A site made mostly of loops offers a binder an awkward chemical mixture: exposed backbone and acidic side chains, which are costly to strip of water, lie among small nonpolar patches of proline and leucine. The site studied here belonged to a putative polyferredoxin from the TACK group of archaea.

Target sequence: MSDVEGTPGLESGVVTLAVLREAGRLPPPDVLEKAVALPIIDCLEDIPCTPCRDVCPTGAITMKTMINRPELNWDACTGCTLCAQACPGLAISLVNYNFGRKSLKRPGYEDYSLVMIPYELLPIPKKGDRVNVLDRAGKLLGEAEVFSVTRSAKFGTVLVNVLVPQSIAFEVKHVEVKAQ

Starting minibinder, 73 residues: GLVEIFKKIYKSKDYEEKIKIAFELIEEYKKSKDMKEKKELFKKMKRYRGHGYIRYHLRPIIFKYHKEILKNQ

Modelled complex:
Amino acid sequence: MSDVEGTPGLESGVVTLAVLREAGRLPPPDVLEKAVALPIIDCLEDIPCTPCRDVCPTGAITMKTMINRPELNWDACTGCTLCAQACPGLAISLVNYNFGRKSLKRPGYEDYSLVMIPYELLPIPKKGDRVNVLDRAGKLLGEAEVFSVTRSAKFGTVLVNVLVPQSIAFEVKHVEVKAQ
Amino acid sequence: GLVEIFKKIYKSKDYEEKIKIAFELIEEYKKSKDMKEKKELFKKMKRYRGHGYIRYHLRPIIFKYHKEILKNQ
């Protein structure tokens, strides 16, 4: 991965997990012990777009200039989800990696994460529904329970929050409501 | 076709060029009767989440296609 012409994700239009790791977009292991949902920012393109920076209440999201891609300070993040709500392109999901162990308190789910995914289609799934979860390329990863649905009063954005095994927590990017 | 126009958006390095191509894509989408190509475009555009503000301008295409699918159920 090099500079402008080799910018990750630009050639295919699909950002891979390997590209995100190289770009510093995945939380390192010590950060995963935080008991909050951490944003995974897929936006790797230098364009004039600032809502995720502007909404961040702690300044955890910065940009060198208005046209630079966002950078995240993991230590300053509180897991408030506002950046995902504000992103006009729905480029931000959140992962609470150790949610099963630290928050859920459901036997047998200790190795489950909560993944919070922006969702823009109809119908909107409800808590308790079973939905398909897909990776960034749209490949089916499996079925998951909708743990909760976040509706943004300010931005109108819907986050569908799914329980998934930790093994796919960073792969999951899309929710698909199952056909009737 | 529509998918090739879309690919130009994310391959372009110039923000103003990206916006110009996005509006071209919207106009070509409106003209097209090729539902197979529109379906493929929809799939690619749903996955195009790494480019926030540009994707925002393309969301009307996503919603228009989705409405067509729901209407035909």

All structures were modelled, and every effect on binding was computed rather than measured. Each binder mutant was compared with the template, the best design up to that point, and its changes were kept only where stated.

The first mutant was Lys11Arg+Lys18His+Lys46Pro+Arg47Gln. Lys11 and Lys46 had only grazed the target, whereas Lys18 formed a salt bridge with target Glu45, and Arg47 contacted target Val14 and hydrogen-bonded to the target backbone at Ala137. The combination was predicted to be damaging. No reliable binding mode emerged, perhaps because proline disturbed helix 3 while two positive charges were removed from the interface.

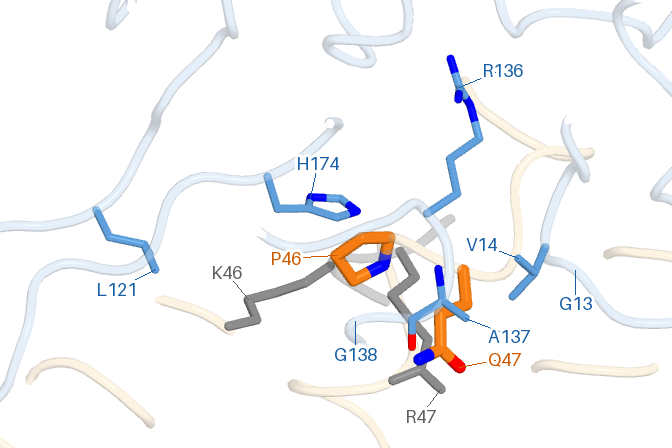
Arg47Gln and Lys46Pro overlaid on the template pose near target Val14, Ala137 and His174, with old side chains gray, new ones orange and target residues blue. In every panel, a dashed line is a polar contact in that particular model; only those that persist from model to model count as bonds in the text.

Tyr10Leu+Arg59Val replaced a helix 1 ring lying along target Leu10 to Gly13 and a helix 4 arginine paired with target Glu120. It was predicted to be damaging, and the binder's placement became uncertain. Valine cannot form that salt bridge, a plausible cause, although the two changes were not separated.

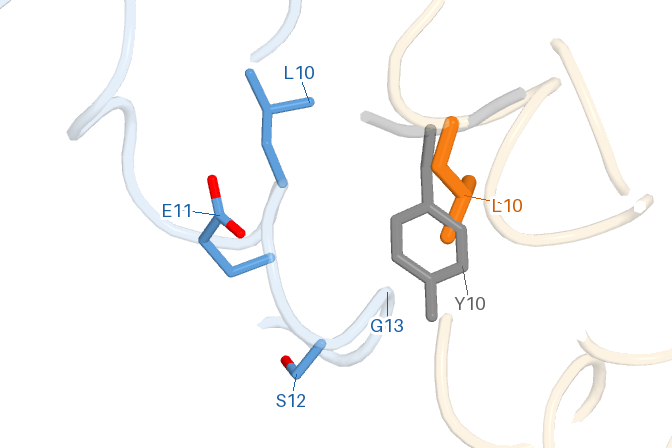
Tyr10Leu overlaid on the template pose beside target Leu10 to Gly13.

Gly50Lys+Gly52Leu altered two loop glycines whose backbones hydrogen-bonded to those of target Leu44 and Gly89, respectively. The predicted effect was damaging, with no convincing complex. Added side chains may have prevented the close approach that backbone pairing requires.

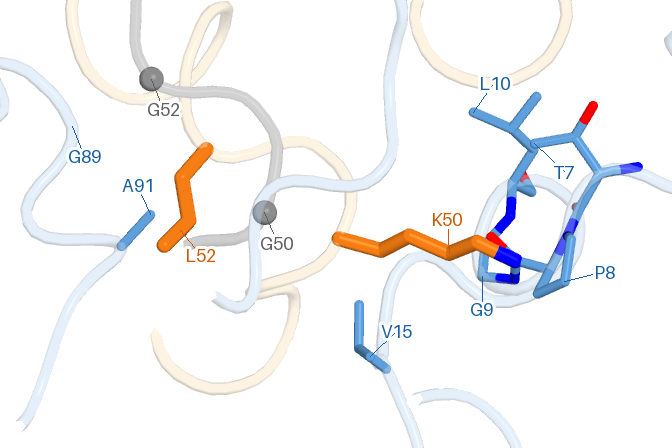
Gly50Lys and Gly52Leu overlaid on the template pose near target Pro8, Gly89 and Ala91.

In Lys13Tyr+Lys46Ala, the first lysine occupied a loop without a steady partner, and the second brushed target His174 from helix 3. This pair was predicted to be damaging and gave no dependable pose. The sparse original contacts did not explain why.

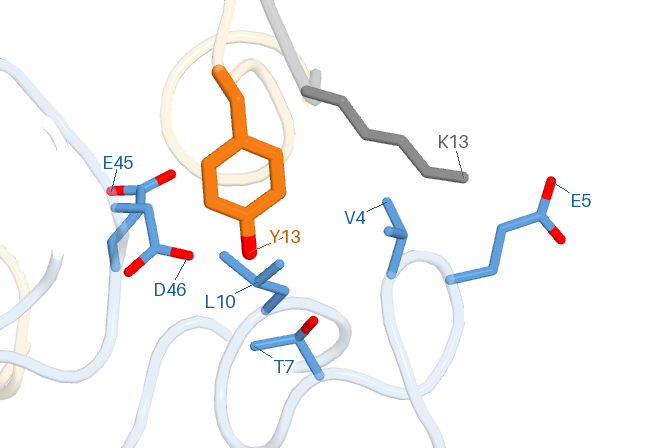
Lys13Tyr overlaid on the template pose near target Leu10, Glu45 and Asp46.

Arg49Leu+Gly50Asn changed the backbone-paired glycine and its loop neighbour, which rested against target Leu90 and His174 and hydrogen-bonded to the target backbone at Pro118. A damaging effect was predicted, and the docking was unresolved. Leucine lacks arginine's side-chain hydrogen-bond donors, and asparagine may have crowded the loop.

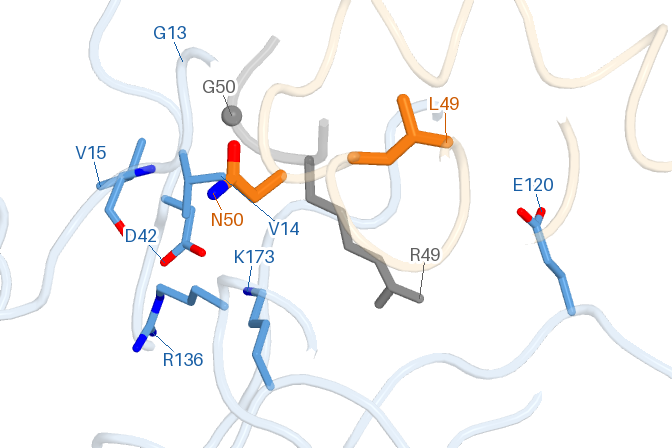
Arg49Leu and Gly50Asn with target Val14, Asp42 and Glu120.

Tyr15Phe+Arg47Tyr+Gly50Leu+Arg59Gln altered a helix 2 ring lying against target Ile47 and Pro48, the same glycine, and the arginines engaging target Ala137 and Glu120. The set was predicted to be damaging. No trustworthy pose remained, possibly because several polar contacts were disturbed at once.

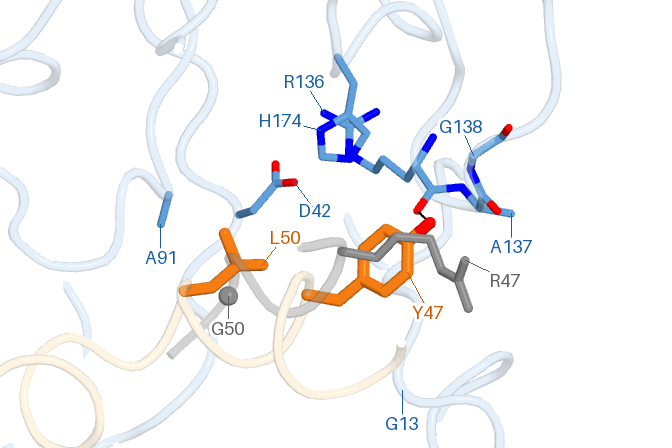
Arg47Tyr and Gly50Leu with target Ala91, Ala137 and His174.

Tyr10Leu+Lys46Val+His51Tyr+His66Gln revisited the ring on target Leu10 to Gly13 and the lysine near target His174. Of the histidines, loop His51 had hydrogen-bonded to target Glu45, while His66 in helix 4 touched target Leu121 and bonded to the target backbone at Leu122. Predicted to be advantageous, this mutant became the template.

Binder Leu10 covered target Ser12 and Gly13, Val46 stayed peripheral, and Tyr51 lay against target Glu45 without the hydrogen bond. Gln66 kept its predecessor's contacts and added a hydrogen bond to the backbone of target Glu120. Elsewhere, Arg47 gained contact with target Gly138, and Tyr53 with target Pro88. A flexible amide that both donates and accepts hydrogen bonds plausibly suited the exposed backbone, but no single change could be credited.

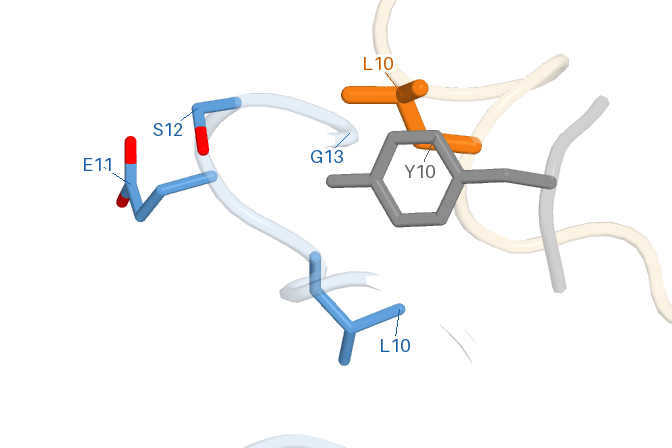
Tyr10Leu beside target Leu10, Glu11, Ser12 and Gly13.

Glu28Lys+Gly50Tyr+Tyr51Gln+Arg55His followed. Glu28 in helix 2 had no steady partner, Gly50 now paired with the backbone of target Gly89, Tyr51 touched target Glu45, and Arg55 in helix 4 contacted target Gly89 and formed a salt bridge with target Glu120. The result was predicted to be severely damaging. The binder found no clear position, perhaps through loop crowding and loss of the charge pair.

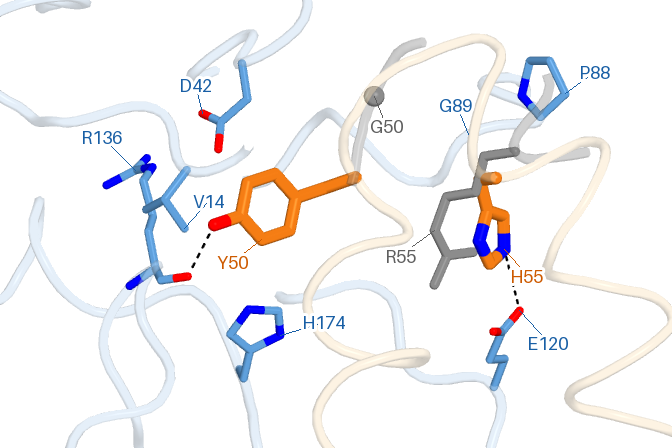
Gly50Tyr and Arg55His with target Pro88, Gly89 and Glu120.

Phe42His+Arg55Lys+Ile62Arg+Leu70Asn changed that same arginine and three nonpolar residues of helices 3 and 4: Phe42 on target Leu121, Ile62 on target Glu120, and Leu70 just reaching target Leu122. It was predicted to be strongly damaging, leaving no credible complex. Polar replacements probably made a poorer cover for the target's two leucines.

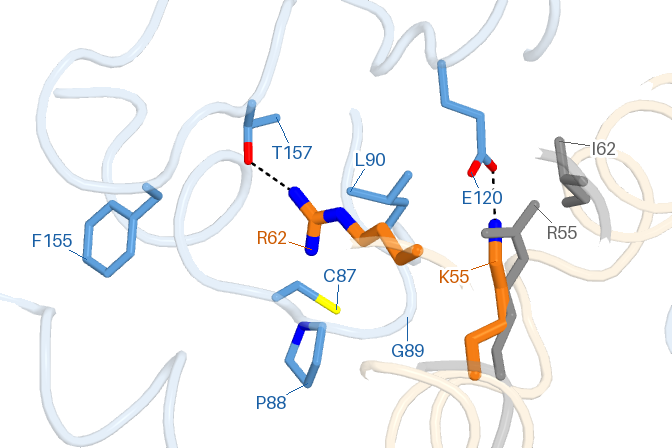
Arg55Lys and Ile62Arg with target Gly89, Leu90 and Glu120.

Phe42Leu+Arg47Asn+Tyr51Arg+Arg59Ile replaced partners of target Leu121, Ala137, Glu45 and Glu120, respectively. The prediction was highly damaging, with no settled pose. Any attraction between the new arginine and target Glu45 apparently failed to offset the loss of two rings and two existing arginines.

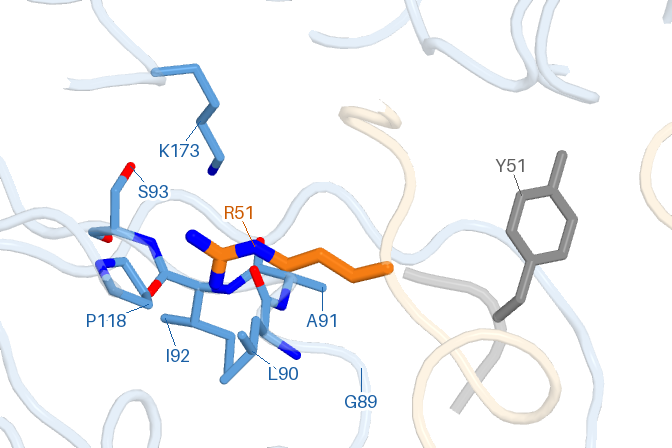
Tyr51Arg overlaid on the template pose near target Gly89, Leu90 and Pro118.

Lys11Arg+Tyr56Leu involved a helix 1 lysine without a steady partner and a helix 4 ring on target Pro88. It was predicted to be damaging. Leu56 still touched that proline and Arg11 remained free, but binder Tyr53 lost target Pro88, binder Leu10 lost target Gly13, and Arg49 lost a hydrogen bond to target His174. Aromatic faces stack well on proline, so the tyrosine may have helped seat the wider interface.

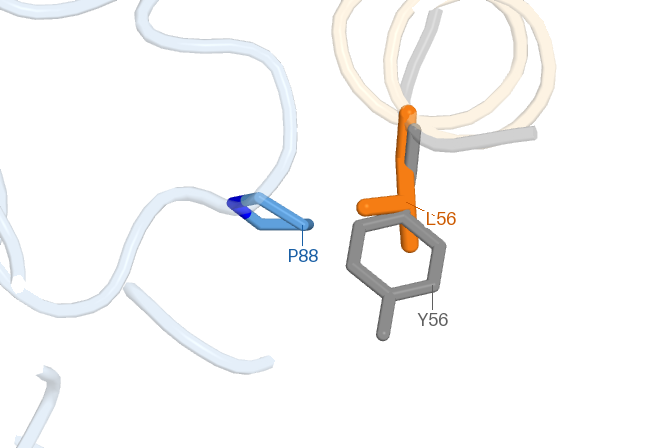
Tyr56Leu beside target Pro88.

Leu10Pro+Lys44Arg exchanged the leucine on target Ser12 and Gly13 and a helix 3 lysine with no lasting contact. A severely damaging effect was predicted, and the binder could not be placed reliably. Proline, which lacks a backbone amide hydrogen, probably distorted helix 1.

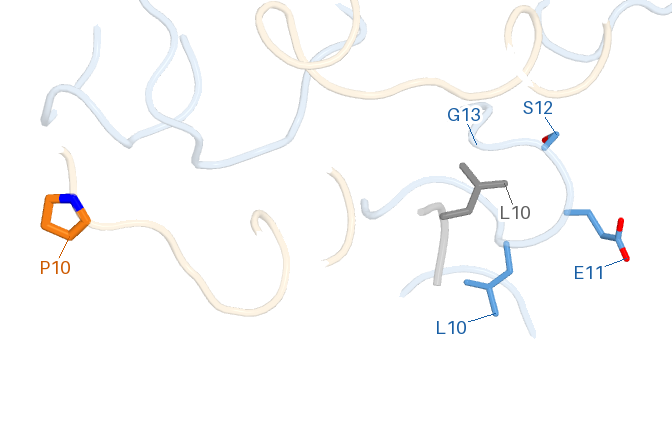
Leu10Pro overlaid on the template pose beside target Ser12 and Gly13.

Leu10Pro+Lys11Glu+Arg47Glu+Gly50Met altered that leucine, its unengaged neighbour, the arginine on target Ala137, Gly138 and His174, and the glycine paired with target Gly89. This too was predicted to be strongly damaging, without a defined binding mode. Helix distortion, charge reversal and loop crowding could each have contributed.

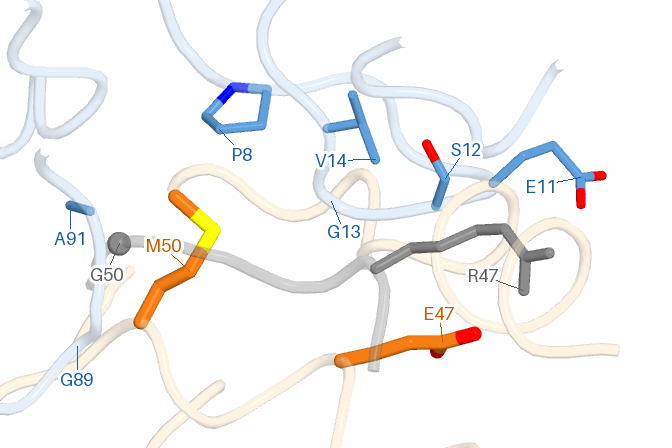
Arg47Glu and Gly50Met overlaid on the template pose near target Gly13, Val14 and Gly89.

Tyr48Phe+Gly50Tyr+Tyr51Gln+Leu70Gln changed the loop partners of target Gly89 and Glu45, along with Tyr48 and Leu70, which skimmed target Gly13 and Leu122. The mutant was predicted to be highly damaging, and its pose was indeterminate. It shared Gly50Tyr+Tyr51Gln with an earlier unfavorable mutant, again suggesting a sensitive loop.

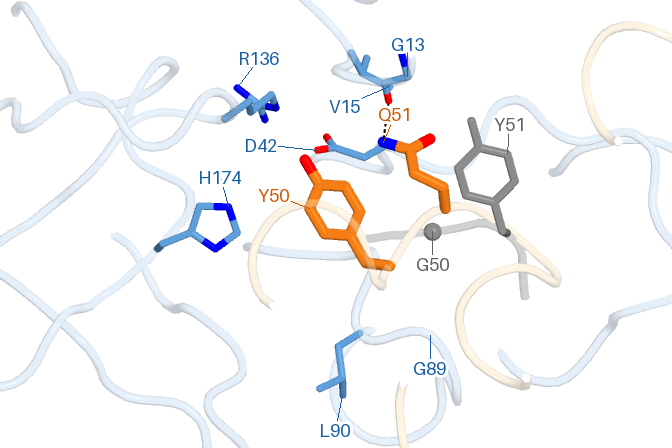
Gly50Tyr and Tyr51Gln with target Asp42, Gly89 and Leu90.

Tyr48Trp+Glu68Leu enlarged the loop ring that skimmed target Gly13 and replaced a helix 4 glutamate with no steady partner. It was predicted to be strongly advantageous, and both changes entered the template.

Trp48 now rested on target Gly13, while Leu68 made no lasting contact. Along helix 4, Phe63 gained packing against target Glu120, and Gln66 against target Leu122. In exchange, Arg59 left target Leu90, and Ile62 and Gln66 lost their respective packing and hydrogen bond with target Glu120. The broad indole probably covered the backbone exposed at glycine more fully, although an indirect contribution from Leu68 could not be excluded.

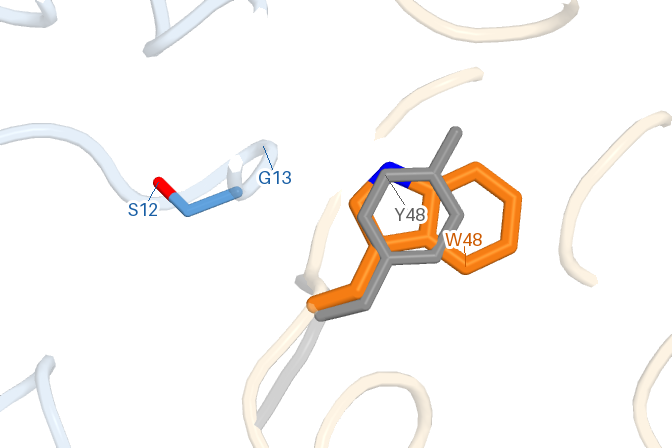
Tyr48Trp beside target Ser12 and Gly13.

Trp48Tyr+Tyr51Gln+Tyr53Trp+Phe63Arg altered four aromatic contacts: Trp48 on target Gly13, Tyr51 on target Glu45, Tyr53 of helix 4 on target Cys49, Pro51 and Pro88, and Phe63 on target Glu120. The predicted effect was severely damaging, with no reliable docking. Reversing the tryptophan change may have mattered, but the other three changes confounded the comparison.

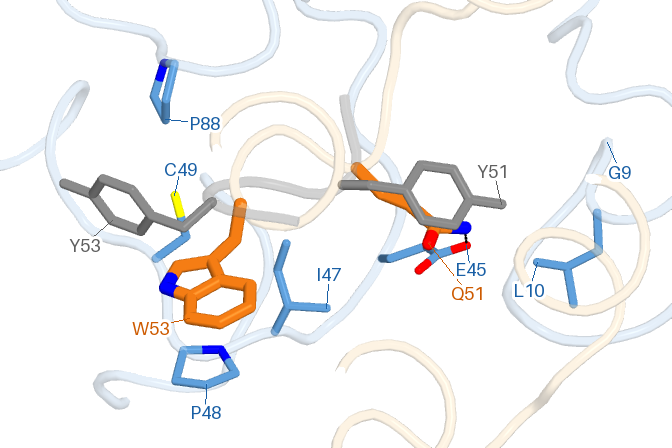
Tyr53Trp and Tyr51Gln with target Glu45, Cys49 and Pro88.

Tyr53Glu+Arg59Leu replaced the ring on that cysteine and proline patch and one arginine paired with target Glu120. It was predicted to be strongly damaging. Glu53 only grazed target Cys49 and Pro88, and Leu59 scarcely reached target Pro88 and Glu120. Arg47 also lost its packing on target Ala137, as did Phe63 on target Glu120. Both changes probably mismatched their surroundings, putting charge at a nonpolar patch and hydrocarbon beside a carboxylate.

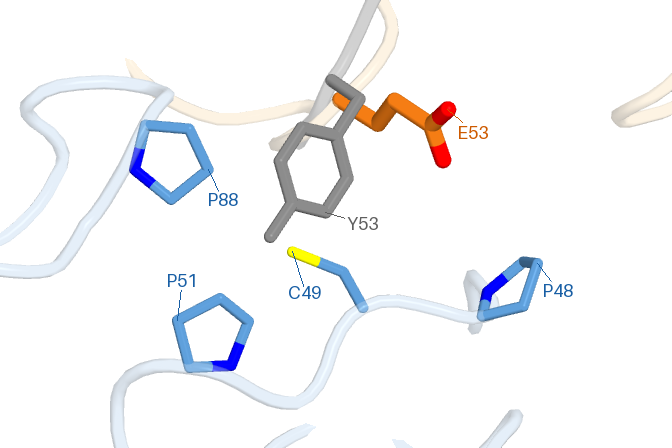
Tyr53Glu with target Pro48, Cys49, Pro51 and Pro88.

The best design overall carried Tyr10Leu+Lys46Val+Tyr48Trp+His51Tyr+His66Gln+Glu68Leu. Its interface was modelled with confidence, and its predicted binding was far better than that of the starting design.

Final sequence: GLVEIFKKILKSKDYEEKIKIAFELIEEYKKSKDMKEKKELFKKMVRWRGYGYIRYHLRPIIFKYQKLILKNQ

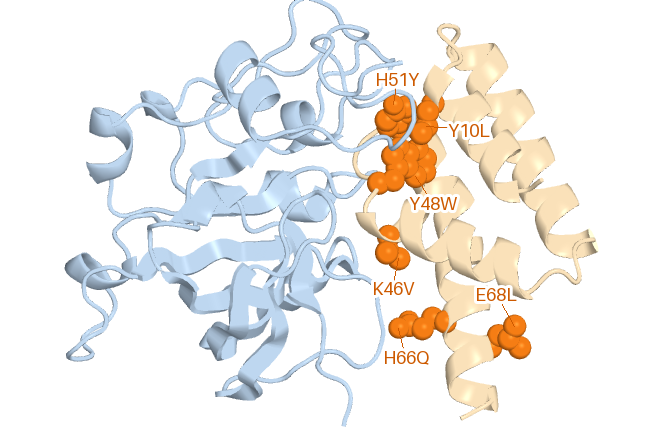
The final complex, with the target pale blue, the binder pale orange and side chains differing from the start as orange spheres.

Taken together, the predictions favored a closely fitted binder loop, with Trp48 on target Gly13, Arg49 hydrogen-bonded to target Leu90 and His174, Gly50 paired with target Gly89, and Tyr51 against target Glu45. Around it, they favored aromatic side chains on nonpolar patches: Tyr53 and Tyr56 at target Pro88, Tyr15 at target Ile47 and Pro48, and Phe42 at target Leu121. Arg55 and Arg59 supplied positive charge to target Glu120, with Phe63 alongside, and Gln66 offered an amide to the backbone of target Leu122. Arg47 lay over target Ala137 and Gly138, while binder Lys7 and Leu10 engaged the target loop around Glu11.

The predictions disfavored mutants that gave binder position 50 a side chain, put proline in a helix, removed interface arginines or made nonpolar contacts polar. Because every mutant combined several changes, these preferences for individual positions remained inferences.